Client: The site on the sulfurtransferase complex subunit TusB, from Thalassotalea, mixes glutamates and lysines with hydrophobic side chains and exposed backbone. How can an antibody Fv satisfy them all?

The target is: MLHIIRQSPFQQDISHELACLLTSHDEVVLIDDGVYFCQCLHLQLLLDKSKTVYLVQEHAQARGISAAKGTLGITFDELSTLILEANKTLTWQT

The starting Fv is: VH: EVQLQQSGTVLARPGASVKMSCEASGYTFTSYLIHWVKQRPGQGLEWIGAIAPKRGFTSYIQKFKGKAKLTAVTSTTSVYMELSSLTNEDSAVYYCTLDTGSDPRGYWGQGTLVTVSA VL: EIVLTQSPVTLSVTPGDSVSLSCRASRDIGNYLHWFQQTSHESPRLLIKYASQLVSGIPSRFSGSGSGTDFTLSINSVETEDFGMYFCQQGLDDPETFGGGTKLEIK

Predicted structure:
């Protein structure tokens, strides 16, 4: 499953709820305000459950955020590929 | 047991290309990023980039965009790094490394020495 | 990018001495600082993660402290196998960066 995180952990911290749902076969992509997870201590909870965590480079750059340890910055084209190839998606937004 | 086995020493001419390998075993290959690090003799460590083997997505530090190319082959659980347009500045040991569990950069390959000389 | 400055560049000691190595970050990185040892042309080995957490299998004479911008690796009673290079590394921001290293050598 692909988890799409659009909301900031500092607005509403969903780390524990998400960590309960994640399996080692799941993927996570941080988009929009979700890129603020790179500055959240609780990012490690997600990385412990899923080792494949992406973030959209342009959204991070717009916010002055770089990819955190264990995450990989991706392009809009790569995001599109990720969404189109996913069997199931779950979007986390406010 | 997690192992990263790297290919052997390369001696190359300026302007050539070199392709080195990192064969992974002892874990689920597609679940973890593989990172590459450069170390010039007597100098510190420099991160090059990473690959997500499941999708083949890559990220590079700006300095290595166009210089390094990472690819993955799932059937052999291997990652490759190709360095192009070699110069003396490319002479270094190159490591592949990964994070497992809670240990950041907990496993390293043995390194591949690249020597570029006329 | 985040610059990590290690000091001293070289530290000469006798086995049995206790030492401290410094790593300073160019901005606040919380506890996202890791320490590595590299001996005898071997691959780097992780010693301390998240500033202060000792990695399983690493001798208890190694310890880490600090947060924010100032970090310290301490070695209580240096043993002959400890001589080599020590690097700090930040994992908060891309690009991940390493310090220039501290060489621990026998006096």
């Amino acid at each position: 499953m692909l988890h799409i995180i659009r909301q900031s952990p500092f607005q509403q911290d969903i780390s524990h709820e998400l960590a309960c749902l994640l399996t080692s076969h799941d993927e996570v992509v941080l988009i929009d305000d979700g890129v603020y997870f790179c500055q959240c201590l609780h990012l490690q909870l997600l990385l412990d459950k899923s080792k494949t965590v992406y973030l959209v480079q342009e959204h991070a750059q717009a916010r002055g955020i770089s990819a955190a340890k264990g995450t990989l910055g991706i392009t809009f084209d790569e995001l599109s590929t990720l969404i189109l190839e996913a069997n199931k998606t779950l979007t986390w937004q406010t | 047991e997690v192992q990263l086995q790297q290919s052997g020493t390369v001696l190359a001419r300026p302007g050539a290309s070199v392709k080195m390998s990192c064969e992974a075993s002892g874990y689920t290959f597609t679940s973890y990023l593989i990172h590459w690090v450069k170390q010039r003799p007597g100098q510190g460590l420099e991160w090059i980039g990473a690959i997500a083997p499941k999708r083949g997505f890559t990220s590079y530090i700006q300095k290595f965009k166009g210089k390094a190319k990472l690819t993955a082959v799932t059937s052999t659980t291997s990652v490759y790094m190709e360095l192009s347009s070699l110069t003396n500045e490319d002479s270094a040991v190159y490591y592949c490394t990964l994070d497992t569990g809670s240990d950041p950069r907990g496993y390293w390959g043995q390194g591949t020495l690249v020597t570029v000389s006329a | 990018e985040i610059v990590l400055t290690q000091s001293p560049v070289t530290l000469s000691v006798t086995p049995g001495d206790s030492v401290s190595l410094s790593c300073r970050a160019s901005r606040d990185i919380g506890n996202y600082l890791h320490w590595f040892q590299q001996t005898s042309h071997e691959s780097p080995r992780l010693l301390i993660k998240y500033a202060s957490q000792l990695v399983s299998g690493i001798p208890s004479r190694f310890s880490g402290s600090g947060s924010g911008t100032d970090f310290t690796l301490s070695i209580n009673s240096v043993e002959t196998e400890d001589f080599g290079m020590y690097f700090c590394q930040q994992g908060l921001d891309d690009p991940e960066t390493f310090g220039g290293g501290t060489k621990l050598e026998i006096k």

Consultant: We can compare each variant with the template, the best design so far. All structures and outcomes here are predicted, not measured. H: and L: mark the antibody's heavy and light chains, each numbered sequentially; unprefixed residues are the target's.

Client: Take H:G101E, in CDR-H3. The glycine's backbone hydrogen-bonds to K51.

Consultant: It is expected to hurt. The glutamate forms a salt bridge with K51, but the backbone bond disappears, as does one between L:Y50 and Q44. The ion pair apparently does not repay those losses.

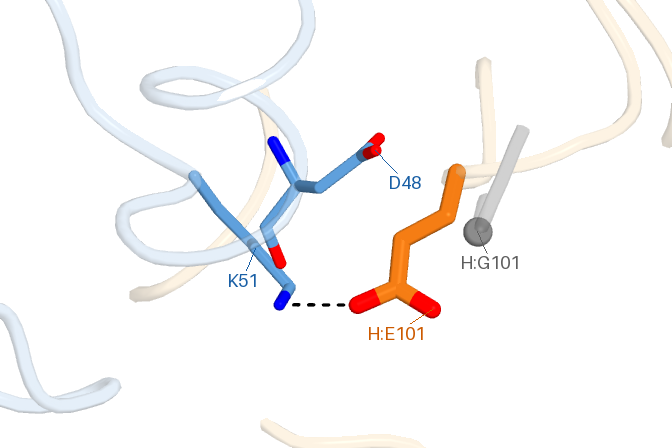
H:G101E beside D48 and K51, with the old side chain gray, the new one orange and target residues blue. Throughout, dashed lines are the polar contacts of just the one model drawn; the description keeps to bonds found in a majority of the models.

Client: What about H:A52L+H:R55N, in CDR-H2? The alanine touches Y54; the arginine pairs with E27 and E85 and leans on L82.

Consultant: Predicted binding is greatly reduced, and no reliable pose emerges. Leucine may crowd Y54, while asparagine is probably too short to span both glutamates.

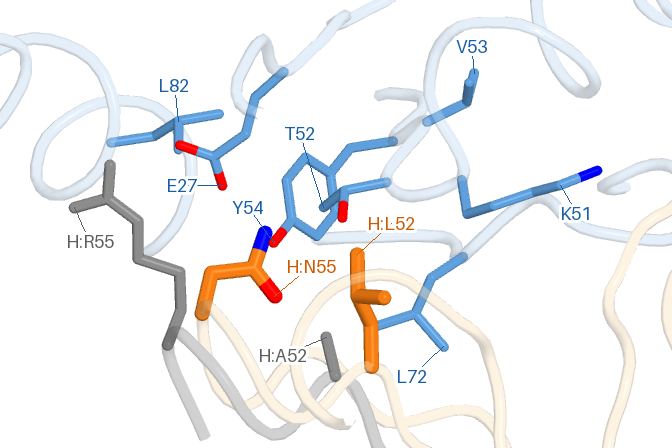
H:A52L+H:R55N with E27, Y54, L72 and L82.

Client: And H:G101P+L:D93L? The glycine bonds to K51, and the CDR-L3 aspartate rests against S66.

Consultant: Predicted binding is essentially unchanged, so the template stays. Leucine keeps the S66 contact, while proline only grazes Q44 and D48. H:D99 gains a salt bridge with K69, perhaps offsetting the lost bonds to K51 and Q44.

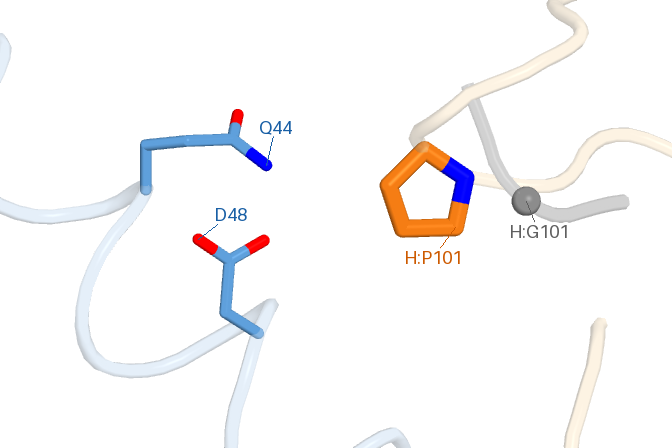
H:G101P near Q44 and D48.

Client: How does H:R55H+L:D94V fare? The arginine bridges E27 and E85; the aspartate touches S66 and A67, with backbone hydrogen bonds to both.

Consultant: The calculation favors it, making it the template. Histidine hydrogen-bonds to both glutamates and lies against E27, Y54 and L82, while H:F57 gains T81. Valine keeps only the A67 contacts. A compact ring may suit this partly hydrophobic spot, though either replacement could be responsible.

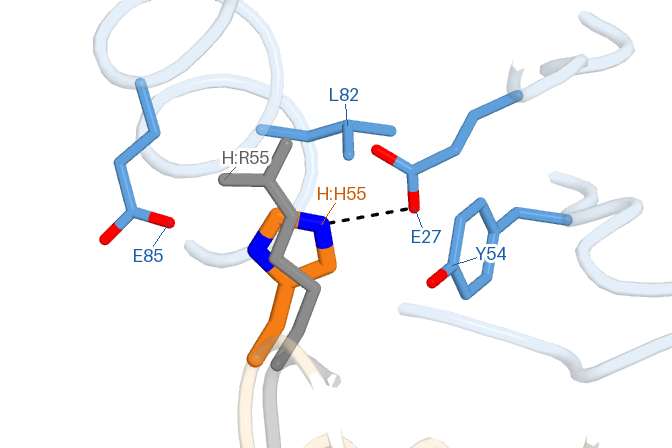
H:R55H among E27, Y54, L82 and E85.

Client: Consider H:K54R+H:D99Y. The old residues form salt bridges with E27 and K69, respectively.

Consultant: The predicted effect is strongly negative, with no dependable pose. Arginine preserves the charge, so I suspect the bulky, neutral tyrosine, which cannot form an ion pair with K69.

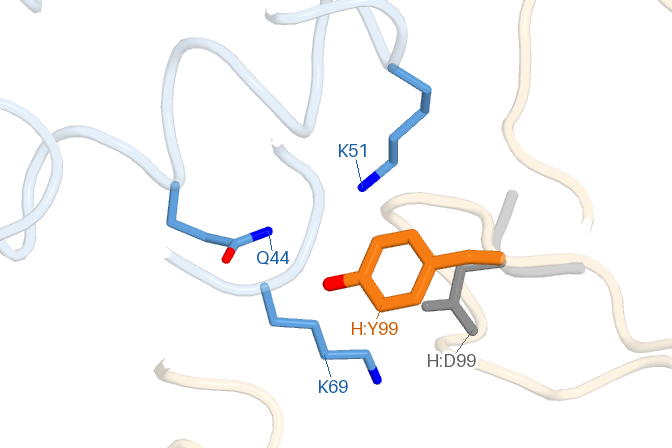
H:D99Y with Q44, K51 and K69.

Client: What of H:F57V+H:G101S+L:E96S? The phenylalanine covers Y54, I74, E78, T81 and L82, the glycine skims L47 and K51, and the glutamate touches K69.

Consultant: This variant is far inferior by the score, and its placement is uncertain. Valine probably cannot cover the ring's broad patch, although the serines may contribute.

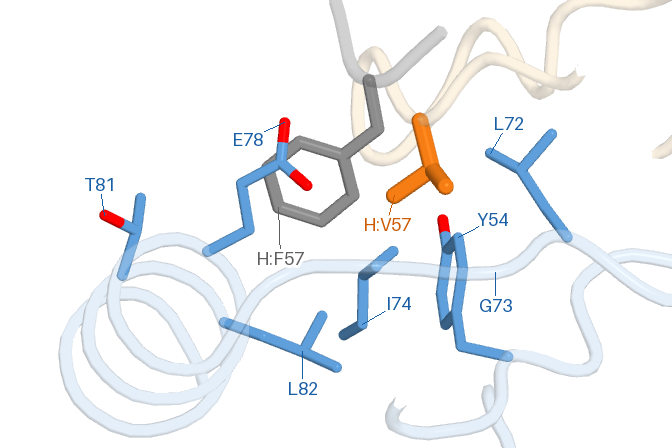
H:F57V with Y54, I74, E78, T81 and L82.

Client: Suppose H:G101P comes alone, replacing that glycine's faint contacts with L47 and K51.

Consultant: It is expected to help, and joins the template. Proline merely brushes D48, but H:L33 gains T52. The benefit may be indirect, through the loop's shape, and in this template glycine has no K51 bond to lose.

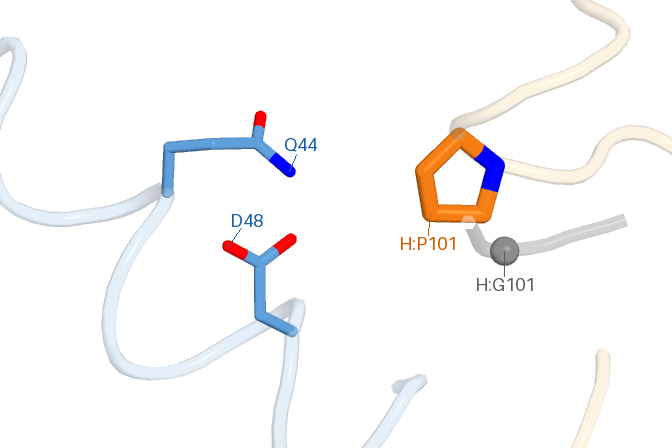
H:G101P alongside Q44 and D48.

Client: Then H:H55R+L:V94A? Histidine engages E27, E85, Y54 and L82; valine holds A67.

Consultant: The calculation strongly disfavors it. Arginine restores both salt bridges, and alanine's backbone bonds to S66 and A67. However, position H:55 loses Y54, H:F57 loses T81, and H:S31 and H:L33 lose T52. Close fit seems to outweigh charge pairing, though both positions again change together.

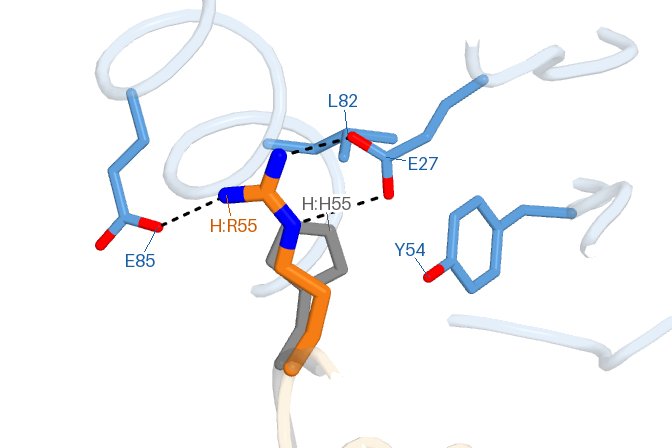
H:H55R among E27, Y54, L82 and E85.

Client: How about H:A52D+H:K54R+L:V94L? The old residues meet Y54, E27 and A67, respectively.

Consultant: Predicted binding is sharply reduced, leaving no trustworthy pose. Burying aspartate against Y54 could be costly. Both variants that enlarge H:A52 fare badly, but neither isolates it.

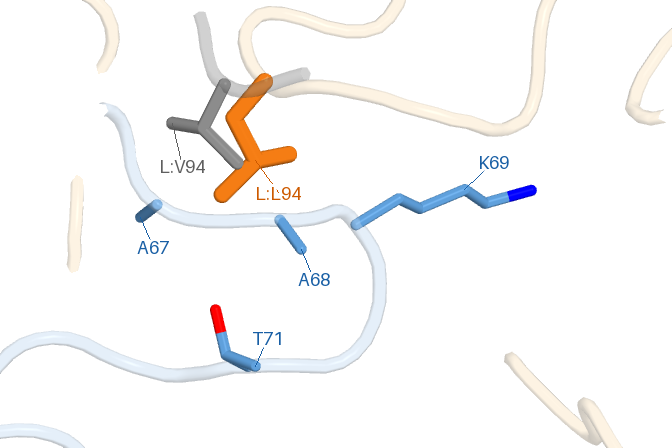
L:V94L with A67, A68, K69 and T71.

Client: And H:L33I, in CDR-H1, where leucine sits against T52 and L72?

Consultant: It is expected to hurt considerably. Isoleucine only grazes G70, T71 and L72, and a regained bond from L:Y50 to Q44 does not compensate. The two are isomers, so branching nearer the backbone probably spoils the fit.

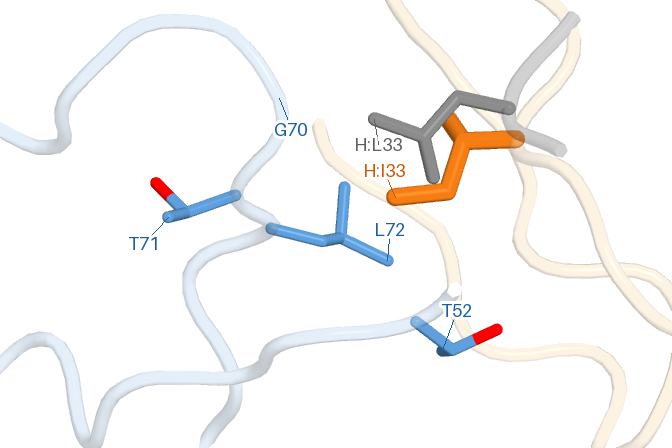
H:L33I with T52, G70, T71 and L72.

Client: Take H:T100Y+L:Y32K+L:D93L. The threonine has no lasting contact, the tyrosine brushes L41, and the aspartate skims S66 through K69.

Consultant: The predicted effect is positive, and all three carry forward. Leucine settles against S66, lysine grazes Q44, and the new tyrosine finds no stable partner; H:S31 loses its T52 bond. Leucine's firmer contact may matter, but its earlier pairing brings no gain, so credit remains unclear.

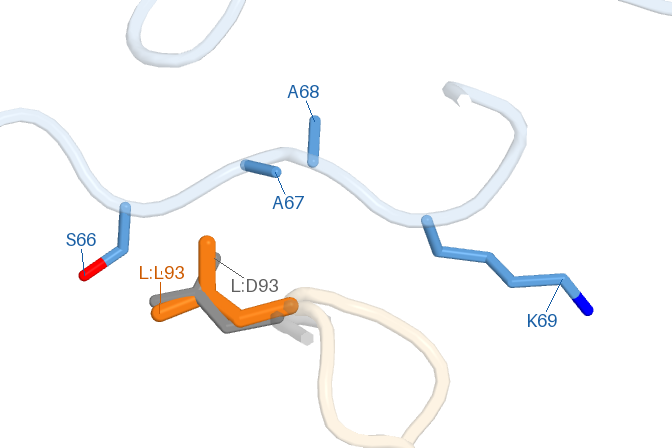
L:D93L beside S66, A67, A68 and K69.

Client: What happens with H:Y32V+L:G91K? The tyrosine lies along K51, and the glycine just reaches K69.

Consultant: It is heavily disfavored by the calculation, with no credible pose. Valine may strip K51 of its aromatic cover, and the added lysine could crowd or repel K69.

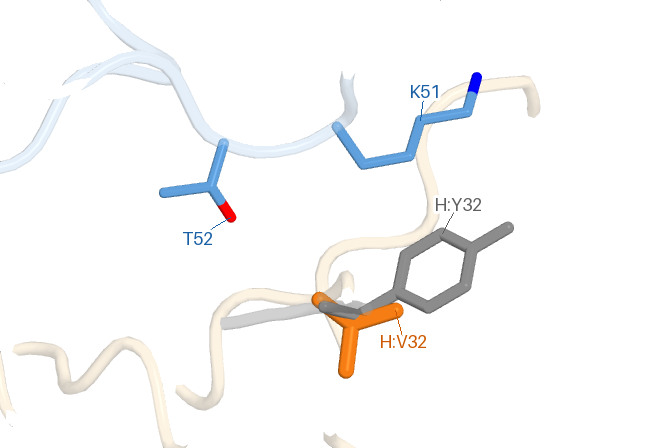
H:Y32V with K51 and T52.

Client: And H:F57D+L:G91P+L:L93V? Phenylalanine covers the patch around I74 and L82, glycine skims K69, and leucine touches S66.

Consultant: The score rates it far inferior, and the model cannot place it reliably. Aspartate would put negative charge on a largely hydrophobic surface beside E78, while proline might distort CDR-L3.

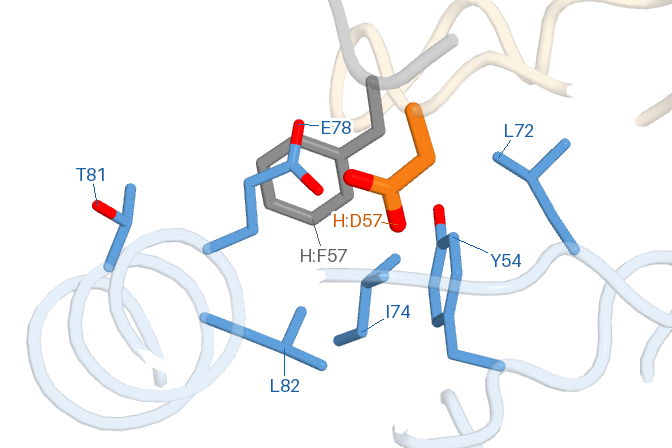
H:F57D with Y54, I74, E78 and L82.

Client: Consider H:P104E+L:P95Q. The heavy-chain proline brushes K69; the other has no steady contact.

Consultant: Predicted binding is improved, giving a new template. Neither new residue holds the target, yet H:S31 gains K51 and a backbone bond to T52, and H:D99 lies against K69 as L:E96 loses that close packing. Removing prolines may let the loops resettle, but the contacts offer no direct explanation.

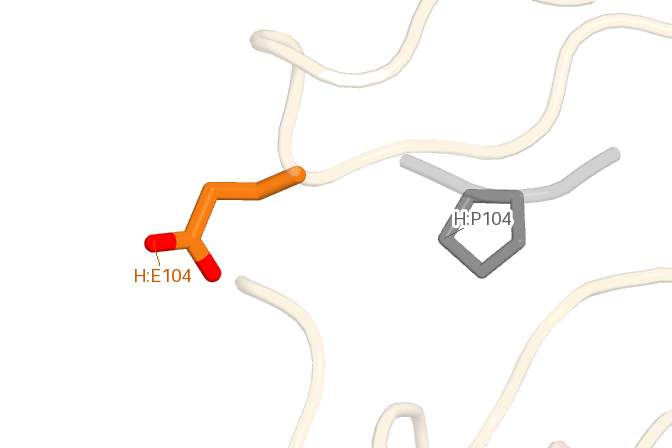
H:P104E, with no target residue close enough to draw.

Client: What about H:K54R+H:P101D? Lysine touches and pairs with E27; proline now has no persistent contact.

Consultant: The predicted effect is about neutral, so the template stands. Arginine keeps the salt bridge with less packing, aspartate finds no partner, and H:R105 sits near the like-charged K69. Arginine thus looks tolerable, pointing to its companions in the earlier setbacks, and proline seems dispensable here.

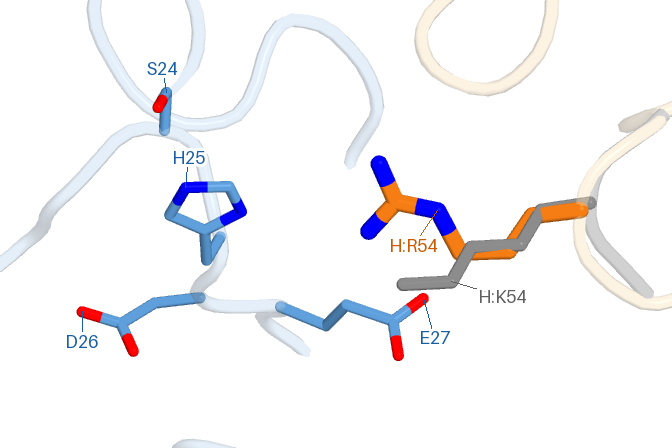
H:K54R near S24, H25, D26 and E27.

Client: Which design is best overall?

Consultant: The one carrying H:R55H+H:T100Y+H:G101P+H:P104E+L:Y32K+L:D93L+L:D94V+L:P95Q. Its predicted binding is much improved over the start, with a confidently modelled interface.

Its sequence is: VH: EVQLQQSGTVLARPGASVKMSCEASGYTFTSYLIHWVKQRPGQGLEWIGAIAPKHGFTSYIQKFKGKAKLTAVTSTTSVYMELSSLTNEDSAVYYCTLDYPSDERGYWGQGTLVTVSA VL: EIVLTQSPVTLSVTPGDSVSLSCRASRDIGNKLHWFQQTSHESPRLLIKYASQLVSGIPSRFSGSGSGTDFTLSINSVETEDFGMYFCQQGLLVQETFGGGTKLEIK

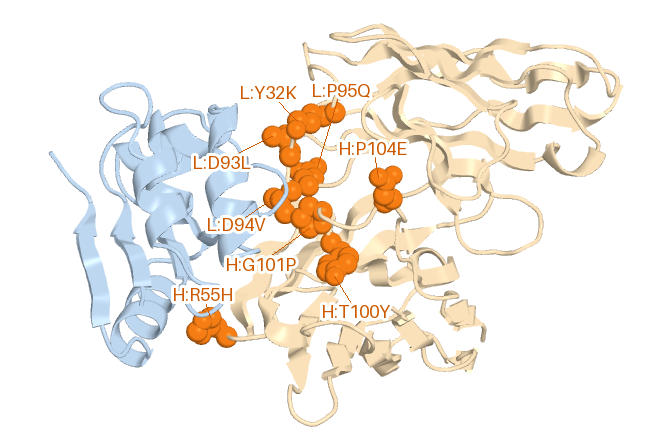
The final complex, with the target pale blue, the binder pale orange and side chains that differ from the start as orange spheres.

Client: So what does this target want?

Consultant: The predictions favor close shape matching, with charges to complement it. In CDR-H2, that means aromatic H:F57 over the I74 and L82 patch, small H:A52 against Y54, histidine at H:55 between E27 and E85, and a positive residue at H:54. In CDR-H1, they favor H:L33 against T52 and L72, with H:S31 and H:Y32 along K51. CDR-L3 bonds through its backbone to A67 and K69, with nonpolar L:L93 and L:V94 alongside, while acidic H:D99 and L:E96 flank K69.

They disfavor isoleucine at H:33 and chasing a K51 salt bridge with glutamate at H:101. On the weaker evidence of combined replacements, they also argue against shrinking H:F57 or H:Y32, enlarging H:A52 or L:G91, and removing the acids beside K69.